Engineer: How can a nanobody cover a patch of aromatic and aliphatic side chains while also satisfying the polar backbone between them? That is the problem on this bacterial polymerase nucleotidyl transferase domain-containing protein.

The target sequence is: MNKFVDYEQAIAGVCREVGVVRLDLFGSITKSGFGPESDVDVLARFDRRPGRMFGRYFELKERLEEIFGRPVDVVIEDAVHNPYFREALQRTRVRVYEA

The starting nanobody is: QVQLVESGGGLVQAGGSLRLSCVVSGSVLDYVGTGWYRQAPGKQRELVAAIMYDGSPEYVDSVKGRFTISKDNAKKTVYLQMNSLKPEDTADYFCNLVRQGAREPEVWGQGTQVTVSS

This is the structural model for those sequences.
């Protein structure tokens, strides 16, 4: 979890600029099995400002990849359709930013 | 499996209009939007327009004001209305899903050719 603390200020800056109101880590990074080859999974809730969701989604992904130095998979909480995936997210999610 | 079928392309004179259709079939999970892309001969595929889960559309500057993306959820179809077409719009046009959480390999359809003559 030391990597998590090291990135908090940078993550908060990106979230404020992009309009993310909540950001969680989930999956392997929240478990003891996270390693240098693991992707980073994030769960994001964007603010309700209209428009530009395509640009904001990919800007968030790219900026977080720059911070973590590895691939980042961004999942939009409000757009999760699969109930099994939604349940799995709840088991490992760890909040890292909240506006 | 996801299948994407583009249609509606053709030959049109400059200033004309076409409407492209993208029909999505099969098992479609965990996506947040649909994009239209185009590829001219010898060039890289580029985004043209996207419509996301919240209904918001986005366009590249070169088509803004001329193209309109929309969706019909009941028909599982995404449209691209192309007005005031220019020869520079000549390309193969493709739709694709904006997927979240890289769960499956990227899948493309065969595309639909748009040719705009001067």
């Amino acid at each position: 979890m030391n990597k998590f603390v090291d990135y908090e200020q940078a993550i908060a800056g990106v979230c404020r600029e992009v309009g993310v109101v909540r950001l969680d880590l989930f999956g392997s990074i929240t478990k003891s099995g996270f390693g240098p080859e693991s992707d980073v999974d994030v769960l994001a809730r964007f603010d309700r400002r209209p428009g530009r969701m395509f640009g904001r989604y990919f800007e968030l992904k790219e900026r977080l990849e720059e911070i973590f130095g590895r691939p980042v998979d961004v999942v939009i909480e409000d757009a999760v359709h699969n109930p099994y995936f939604r349940e799995a997210l709840q088991r490992t999610r760890v909040r890292v930013y909240e506006a | 499996q996801v299948q994407l079928v583009e249609s509606g392309g053709g030959l049109v004179q400059a200033g004309g209009s076409l409407r492209l259709s993208c029909v999505v079939s099969g098992s479609v999970l965990d996506y947040v939007g649909t994009g239209w892309y185009r590829q001219a001969p010898g060039k890289q595929r580029e985004l043209v327009a996207a419509i996301m889960y919240d209904g918001s559309p986005e366009y590249v500057d070169s088509v803004k004001g001329r193209f309109t993306i929309s969706k019909d959820n009941a028909k599982k179809t995404v449209y691209l209305q192309m007005n005031s077409l220019k020869p520079e719009d000549t390309a193969d046009y493709f739709c694709n899903l904006v997927r979240q959480g890289a769960r499956e390999p990227e899948v493309w359809g065969q595309g639909t050719q748009v040719t705009v003559s001067s």

Analyst: All structures and outcomes here are computed, not measured. Numbering runs sequentially along each chain, without an antibody scheme. At the start, binder Leu47, Ala50, Met52, Glu58 and Val98 surround target Phe54, while binder Val32, Tyr53 and Gln100 meet target Ile76.

Engineer: How does Y53W in CDR2 stack up against that starting baseline?

Analyst: Behind it in predicted binding. Tryptophan keeps tyrosine's contacts with target Met53, Ile76 and Ala79 and adds Phe46. Binder Glu58 gains a hydrogen bond to the target backbone, while binder Ser56 leaves target Gly51. These changes don't readily explain the decline.

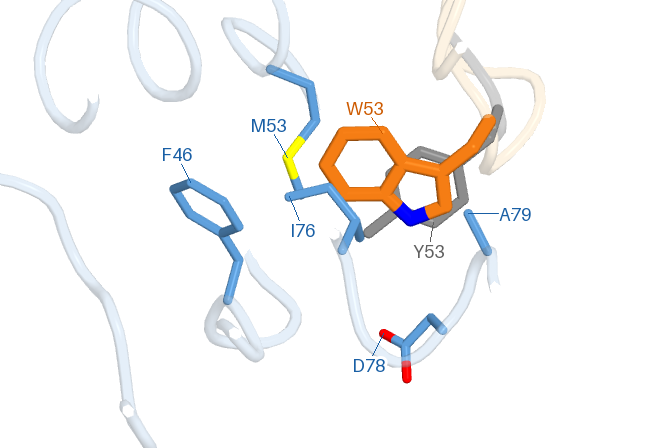
Y53W near target Phe46, Met53, Ile76 and Ala79, with the old side chain gray, the new one orange and target residues blue. These views use one predicted model apiece and draw its polar contacts as dashes; the description keeps to bonds found in a majority of the models.

Engineer: Would M52L+E106Q make a stronger or weaker binder?

Analyst: Much weaker, as modelled, with no reliable bound arrangement. In the baseline, CDR2's Met52 rests against target Met53 and Phe54, while CDR3's Glu106 has no lasting contact. That makes M52L the likelier cause, though this candidate cannot separate them.

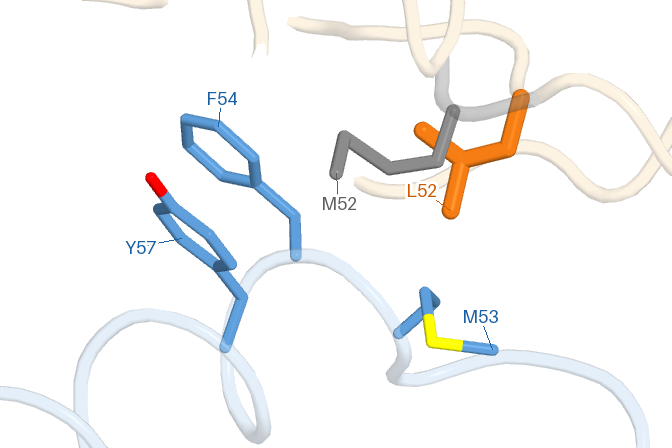
M52L beside target Met53, Phe54 and Tyr57.

Engineer: Should Y31R+R103S bind worse or better than the baseline?

Analyst: Far worse, by prediction, and the binder cannot be placed with confidence. Tyr31 in CDR1 only grazes target Ala79 and His81, and Arg103 in CDR3 has no stable partner, so the contacts leave this large drop unexplained.

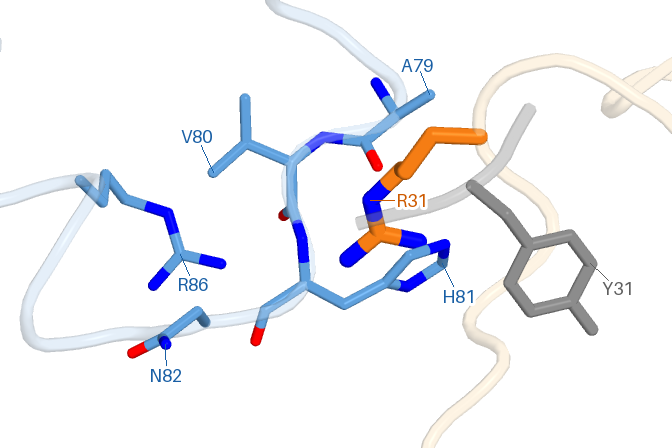
Y31R laid onto the earlier design's pose, near target Ala79, His81 and Asn82.

Engineer: Where does Y53W+G55D+G101F stand?

Analyst: Ahead in predicted binding, so it becomes the baseline. In CDR3, Gly101 only skims the target, whereas Phe101 lies against target Asp73, Val75 and Phe85, and the backbone of binder Ala102 gains a hydrogen bond to that aspartate. Binder Trp53 adds target Phe46 and Tyr57, while position 55 in CDR2 stays unengaged. Since Y53W alone is unfavorable, burial of the new phenyl ring plausibly drives the gain, but that swap is not isolated.

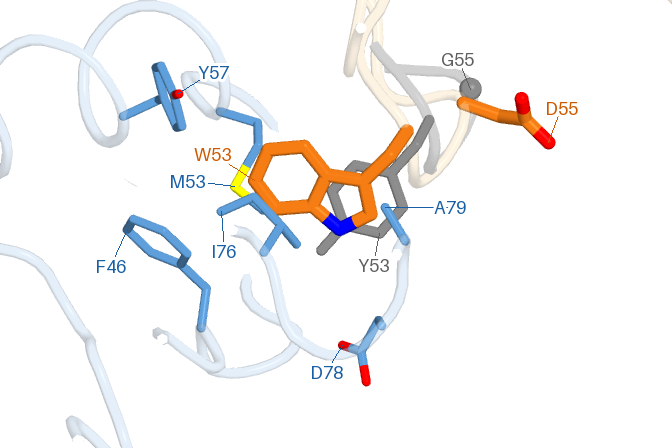
Y53W+G55D with target Phe46, Met53, Tyr57, Ile76 and Ala79.

Engineer: Is M52L+P105N stronger or weaker than this new baseline?

Analyst: It is predicted to be much weaker, and no dependable complex emerges. Binder Met52 contacts target Met53, Phe54 and Tyr57 in the baseline, while Pro105 in CDR3 holds nothing steadily. Suspicion again falls on M52L, although removing proline could also alter the loop.

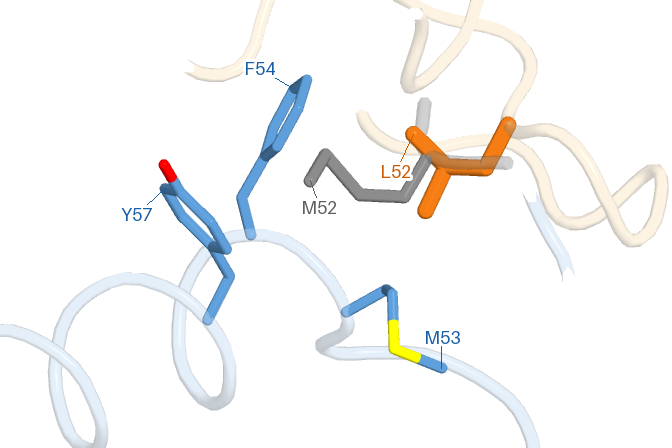
M52L with target Met53, Phe54 and Tyr57.

Engineer: Should we expect worse or better binding from V32W+M52W+W53F?

Analyst: Far worse is the prediction, without a trustworthy pose. Val32 in CDR1 ordinarily meets target Tyr57 and Ile76, and binder Met52 and Trp53 cover the adjoining surface around target Met53. The added indole rings may overcrowd this region, but no single swap can take the blame.

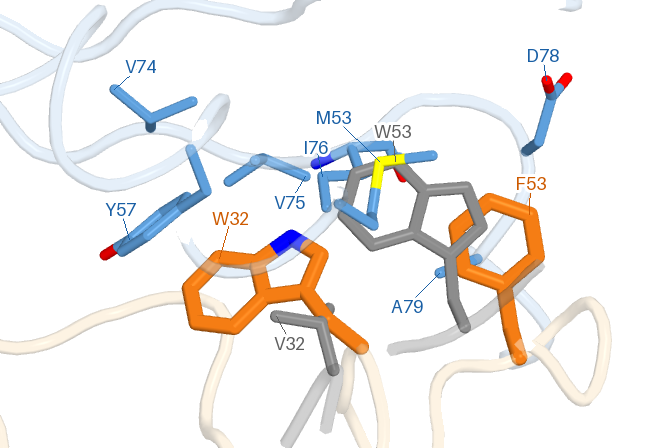
W53F+V32W near target Met53, Tyr57, Val75 and Ile76.

Engineer: How does M52L alone compare?

Analyst: Far behind in computed binding. This swap suffices to leave the binder without a convincing placement. Both side chains are hydrophobic, so I infer that shape matters: flexible, unbranched methionine may fit against target Met53, Phe54 and Tyr57 in a way that branched leucine cannot.

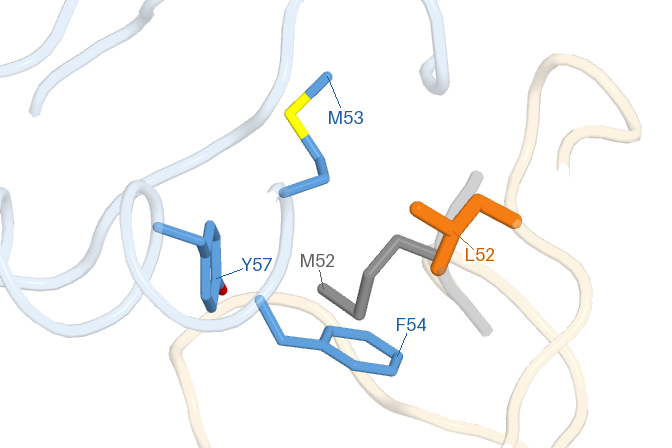
M52L next to target Met53, Phe54 and Tyr57.

Engineer: Would you call W53F stronger or weaker?

Analyst: Weaker, as modelled. Phenylalanine keeps target Met53, Ile76 and Ala79 and adds Asp78, but loses Phe46 and Tyr57. Binder Val32 also loses target Tyr57. The larger indole seems to suit this baseline, though its showing against tyrosine in the starting design suggests that context matters.

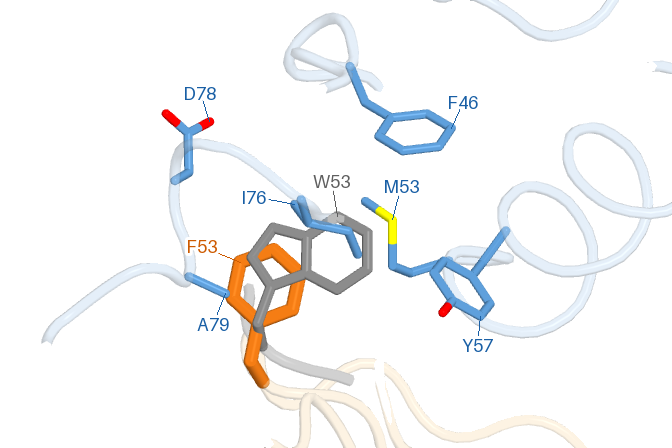
W53F among target Phe46, Met53, Tyr57, Ile76 and Asp78.

Engineer: For deciding what to keep, should V32F+Q100V+F101L bind worse or better?

Analyst: Worse, by prediction. Binder Phe32 reaches further, adding target Val75 and Ala79. In CDR3, Val100 gains target Phe85 but lacks glutamine's hydrogen bond to the target Ile76 backbone, and Leu101 retains only target Asp73. The lost bond and aromatic coverage may outweigh the additions, though the effects are entangled.

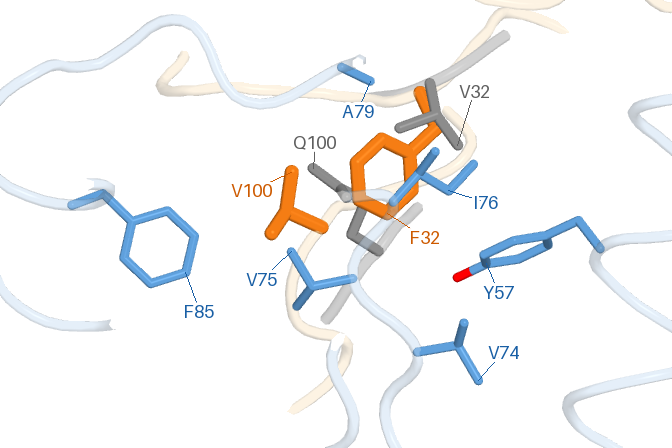
V32F+Q100V with target Tyr57, Val75, Ile76 and Phe85.

Engineer: How does P105N+E106Q stack up?

Analyst: Ahead in modelled binding, and both swaps are carried forward. These previously unengaged CDR3 positions now reach the target: Asn105 hydrogen-bonds to target Tyr57, and Gln106 leans on target Phe58. Neutral amides may suit the edge of an aromatic patch, offering polarity without a charge to bury.

Elsewhere, binder Asp30 gains target His81 and a hydrogen bond to the Asn82 backbone, and binder Val32 gains target Phe54. Binder Trp53, Asp54 and Glu58 lose packing against target Phe46, Met53 and Phe54, respectively. Neither swap earns the credit alone.

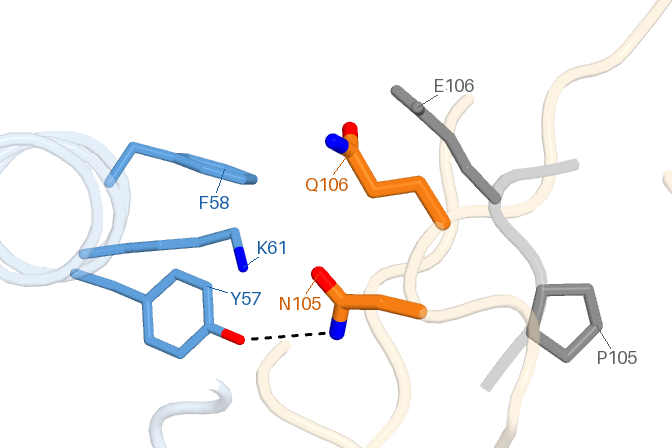
P105N+E106Q near target Tyr57, Phe58 and Lys61, with the old binder laid onto the new pose.

Engineer: Does T34Y give a stronger or weaker binder?

Analyst: Stronger, according to the prediction, so this candidate is now the baseline. Threonine and tyrosine at this CDR1 position both merely brush target Phe54, and binder Val32 loses its contact with that ring. The contacts don't account for the gain.

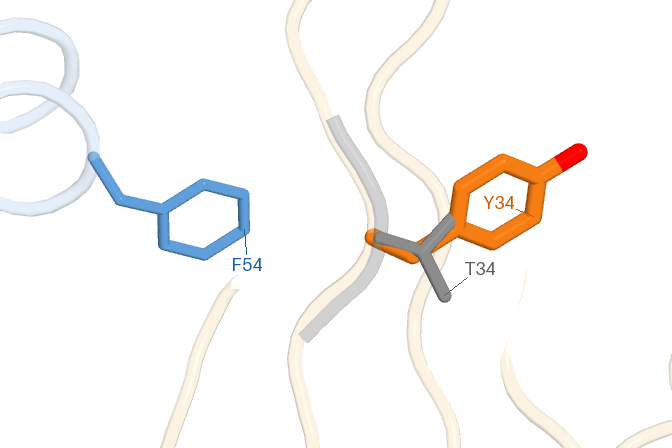
T34Y beside target Phe54.

Engineer: On this baseline, should M52L bind worse or better?

Analyst: Far worse, as computed. Binder Met52 still sits against target Met53 and Phe54, and leucine again leaves no credible pose. The gains elsewhere apparently cannot compensate for a poor fit here.

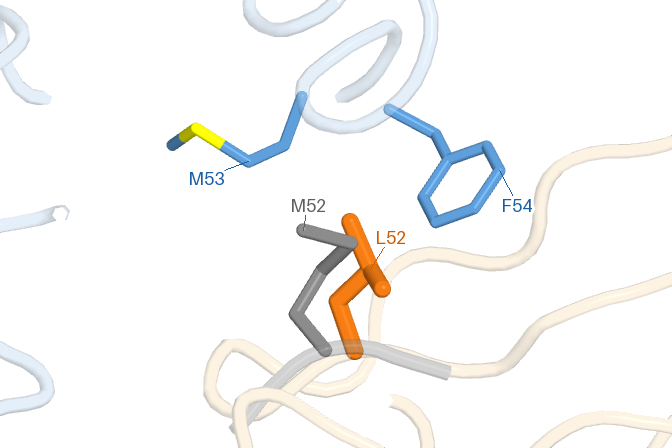
M52L with target Met53 and Phe54.

Engineer: Where does R99L stand against the baseline?

Analyst: Roughly level in predicted binding, so Arg99 stays. Its backbone hydrogen-bonds to target Tyr57 in the starting design, but now neither arginine nor leucine at this CDR3 position has a persistent contact. That may be why removing the charge matters little.

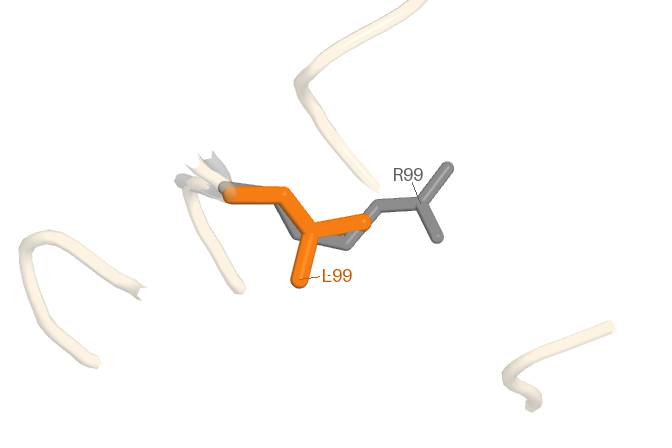
R99L, with no target residue close enough to be drawn.

Engineer: Would G35W be stronger or weaker?

Analyst: Much weaker, as modelled. Gly35 in CDR1 lightly touches target Phe54, whereas tryptophan meets target Phe58. Binder Tyr37 and Val98 lose target Phe54, and binder Trp53 loses its hydrogen bond to the target Asp78 backbone. In exchange, binder Glu58 and Val60 reach target Phe54, and binder Asp54 forms a salt bridge with target Arg48. The added bulk probably displaces the target's Phe54 ring from its seat.

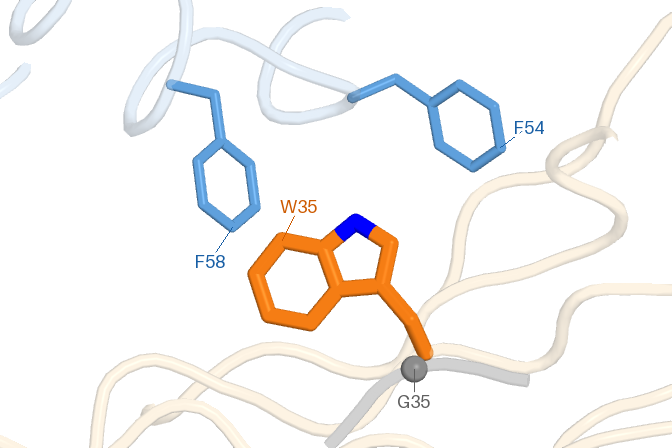
G35W beside target Phe54 and Phe58.

Engineer: Should M52L+A102S bind worse or better than the baseline?

Analyst: The prediction is far worse, with no reliable complex. Ala102 in CDR3 has no lasting contact in this baseline. Disturbing binder Met52 against target Met53 and Phe54 is probably explanation enough, since M52L alone does the same.

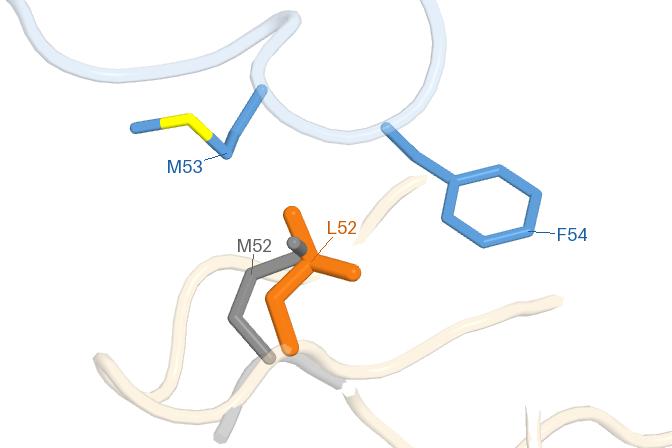
M52L near target Met53 and Phe54.

Engineer: How does V32Y compare?

Analyst: Far behind in expected binding. Tyrosine keeps target Tyr57 and Ile76, adds Val75 and Ala79, and hydrogen-bonds to the backbone of Val74 and Ile76. But the pose shifts. Although binder Ser56 and Glu58 gain contacts, binder Asp30 loses its hydrogen bonds to target His81 and Asn82, and binder Tyr37 leaves target Phe54. The larger side chain seems to buy local contacts at the expense of overall fit.

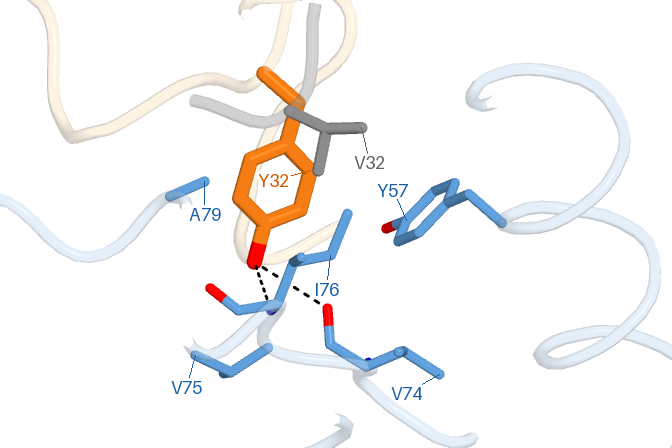
V32Y among target Tyr57, Val74, Val75, Ile76 and Ala79.

Engineer: Which design is best overall?

Analyst: The one carrying T34Y+Y53W+G55D+G101F+P105N+E106Q. It is predicted to bind far better than the start, with a confidently modelled interface.

Its sequence is: QVQLVESGGGLVQAGGSLRLSCVVSGSVLDYVGYGWYRQAPGKQRELVAAIMWDDSPEYVDSVKGRFTISKDNAKKTVYLQMNSLKPEDTADYFCNLVRQFARENQVWGQGTQVTVSS

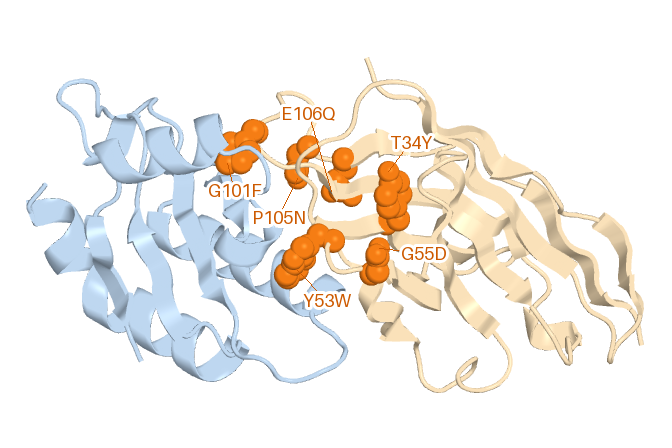
The whole final complex, with the target pale blue, the binder pale orange and side chains that differ from the start as orange spheres.

Engineer: What does this target want from a binder?

Analyst: The predictions favor a closely fitted hydrophobic center. Binder Tyr37, Leu47, Ala50, Met52 and Val98 enclose target Phe54, with flexible methionine preferred at 52 and small residues at 32 and 35. Binder Trp53 covers target Met53, Ile76 and Ala79, while binder Phe101 covers target Val75, Val80, Phe85 and Leu89, though these aromatic residues enter as part of a combined change. Tyrosine is favored at 34 for unclear reasons.

Around that center, they favor polar partners. Binder Asp30, Glu58 and Gln100 hydrogen-bond to the target backbone, and the amide pair Asn105 and Gln106 meets target Tyr57 and Phe58. They argue against leucine at 52, tryptophan at 35, aromatic rings at 32, phenylalanine at 53 and the Y31R+R103S combination. Extra contacts from a bulky side chain are not expected to help when they unseat the rest of the interface.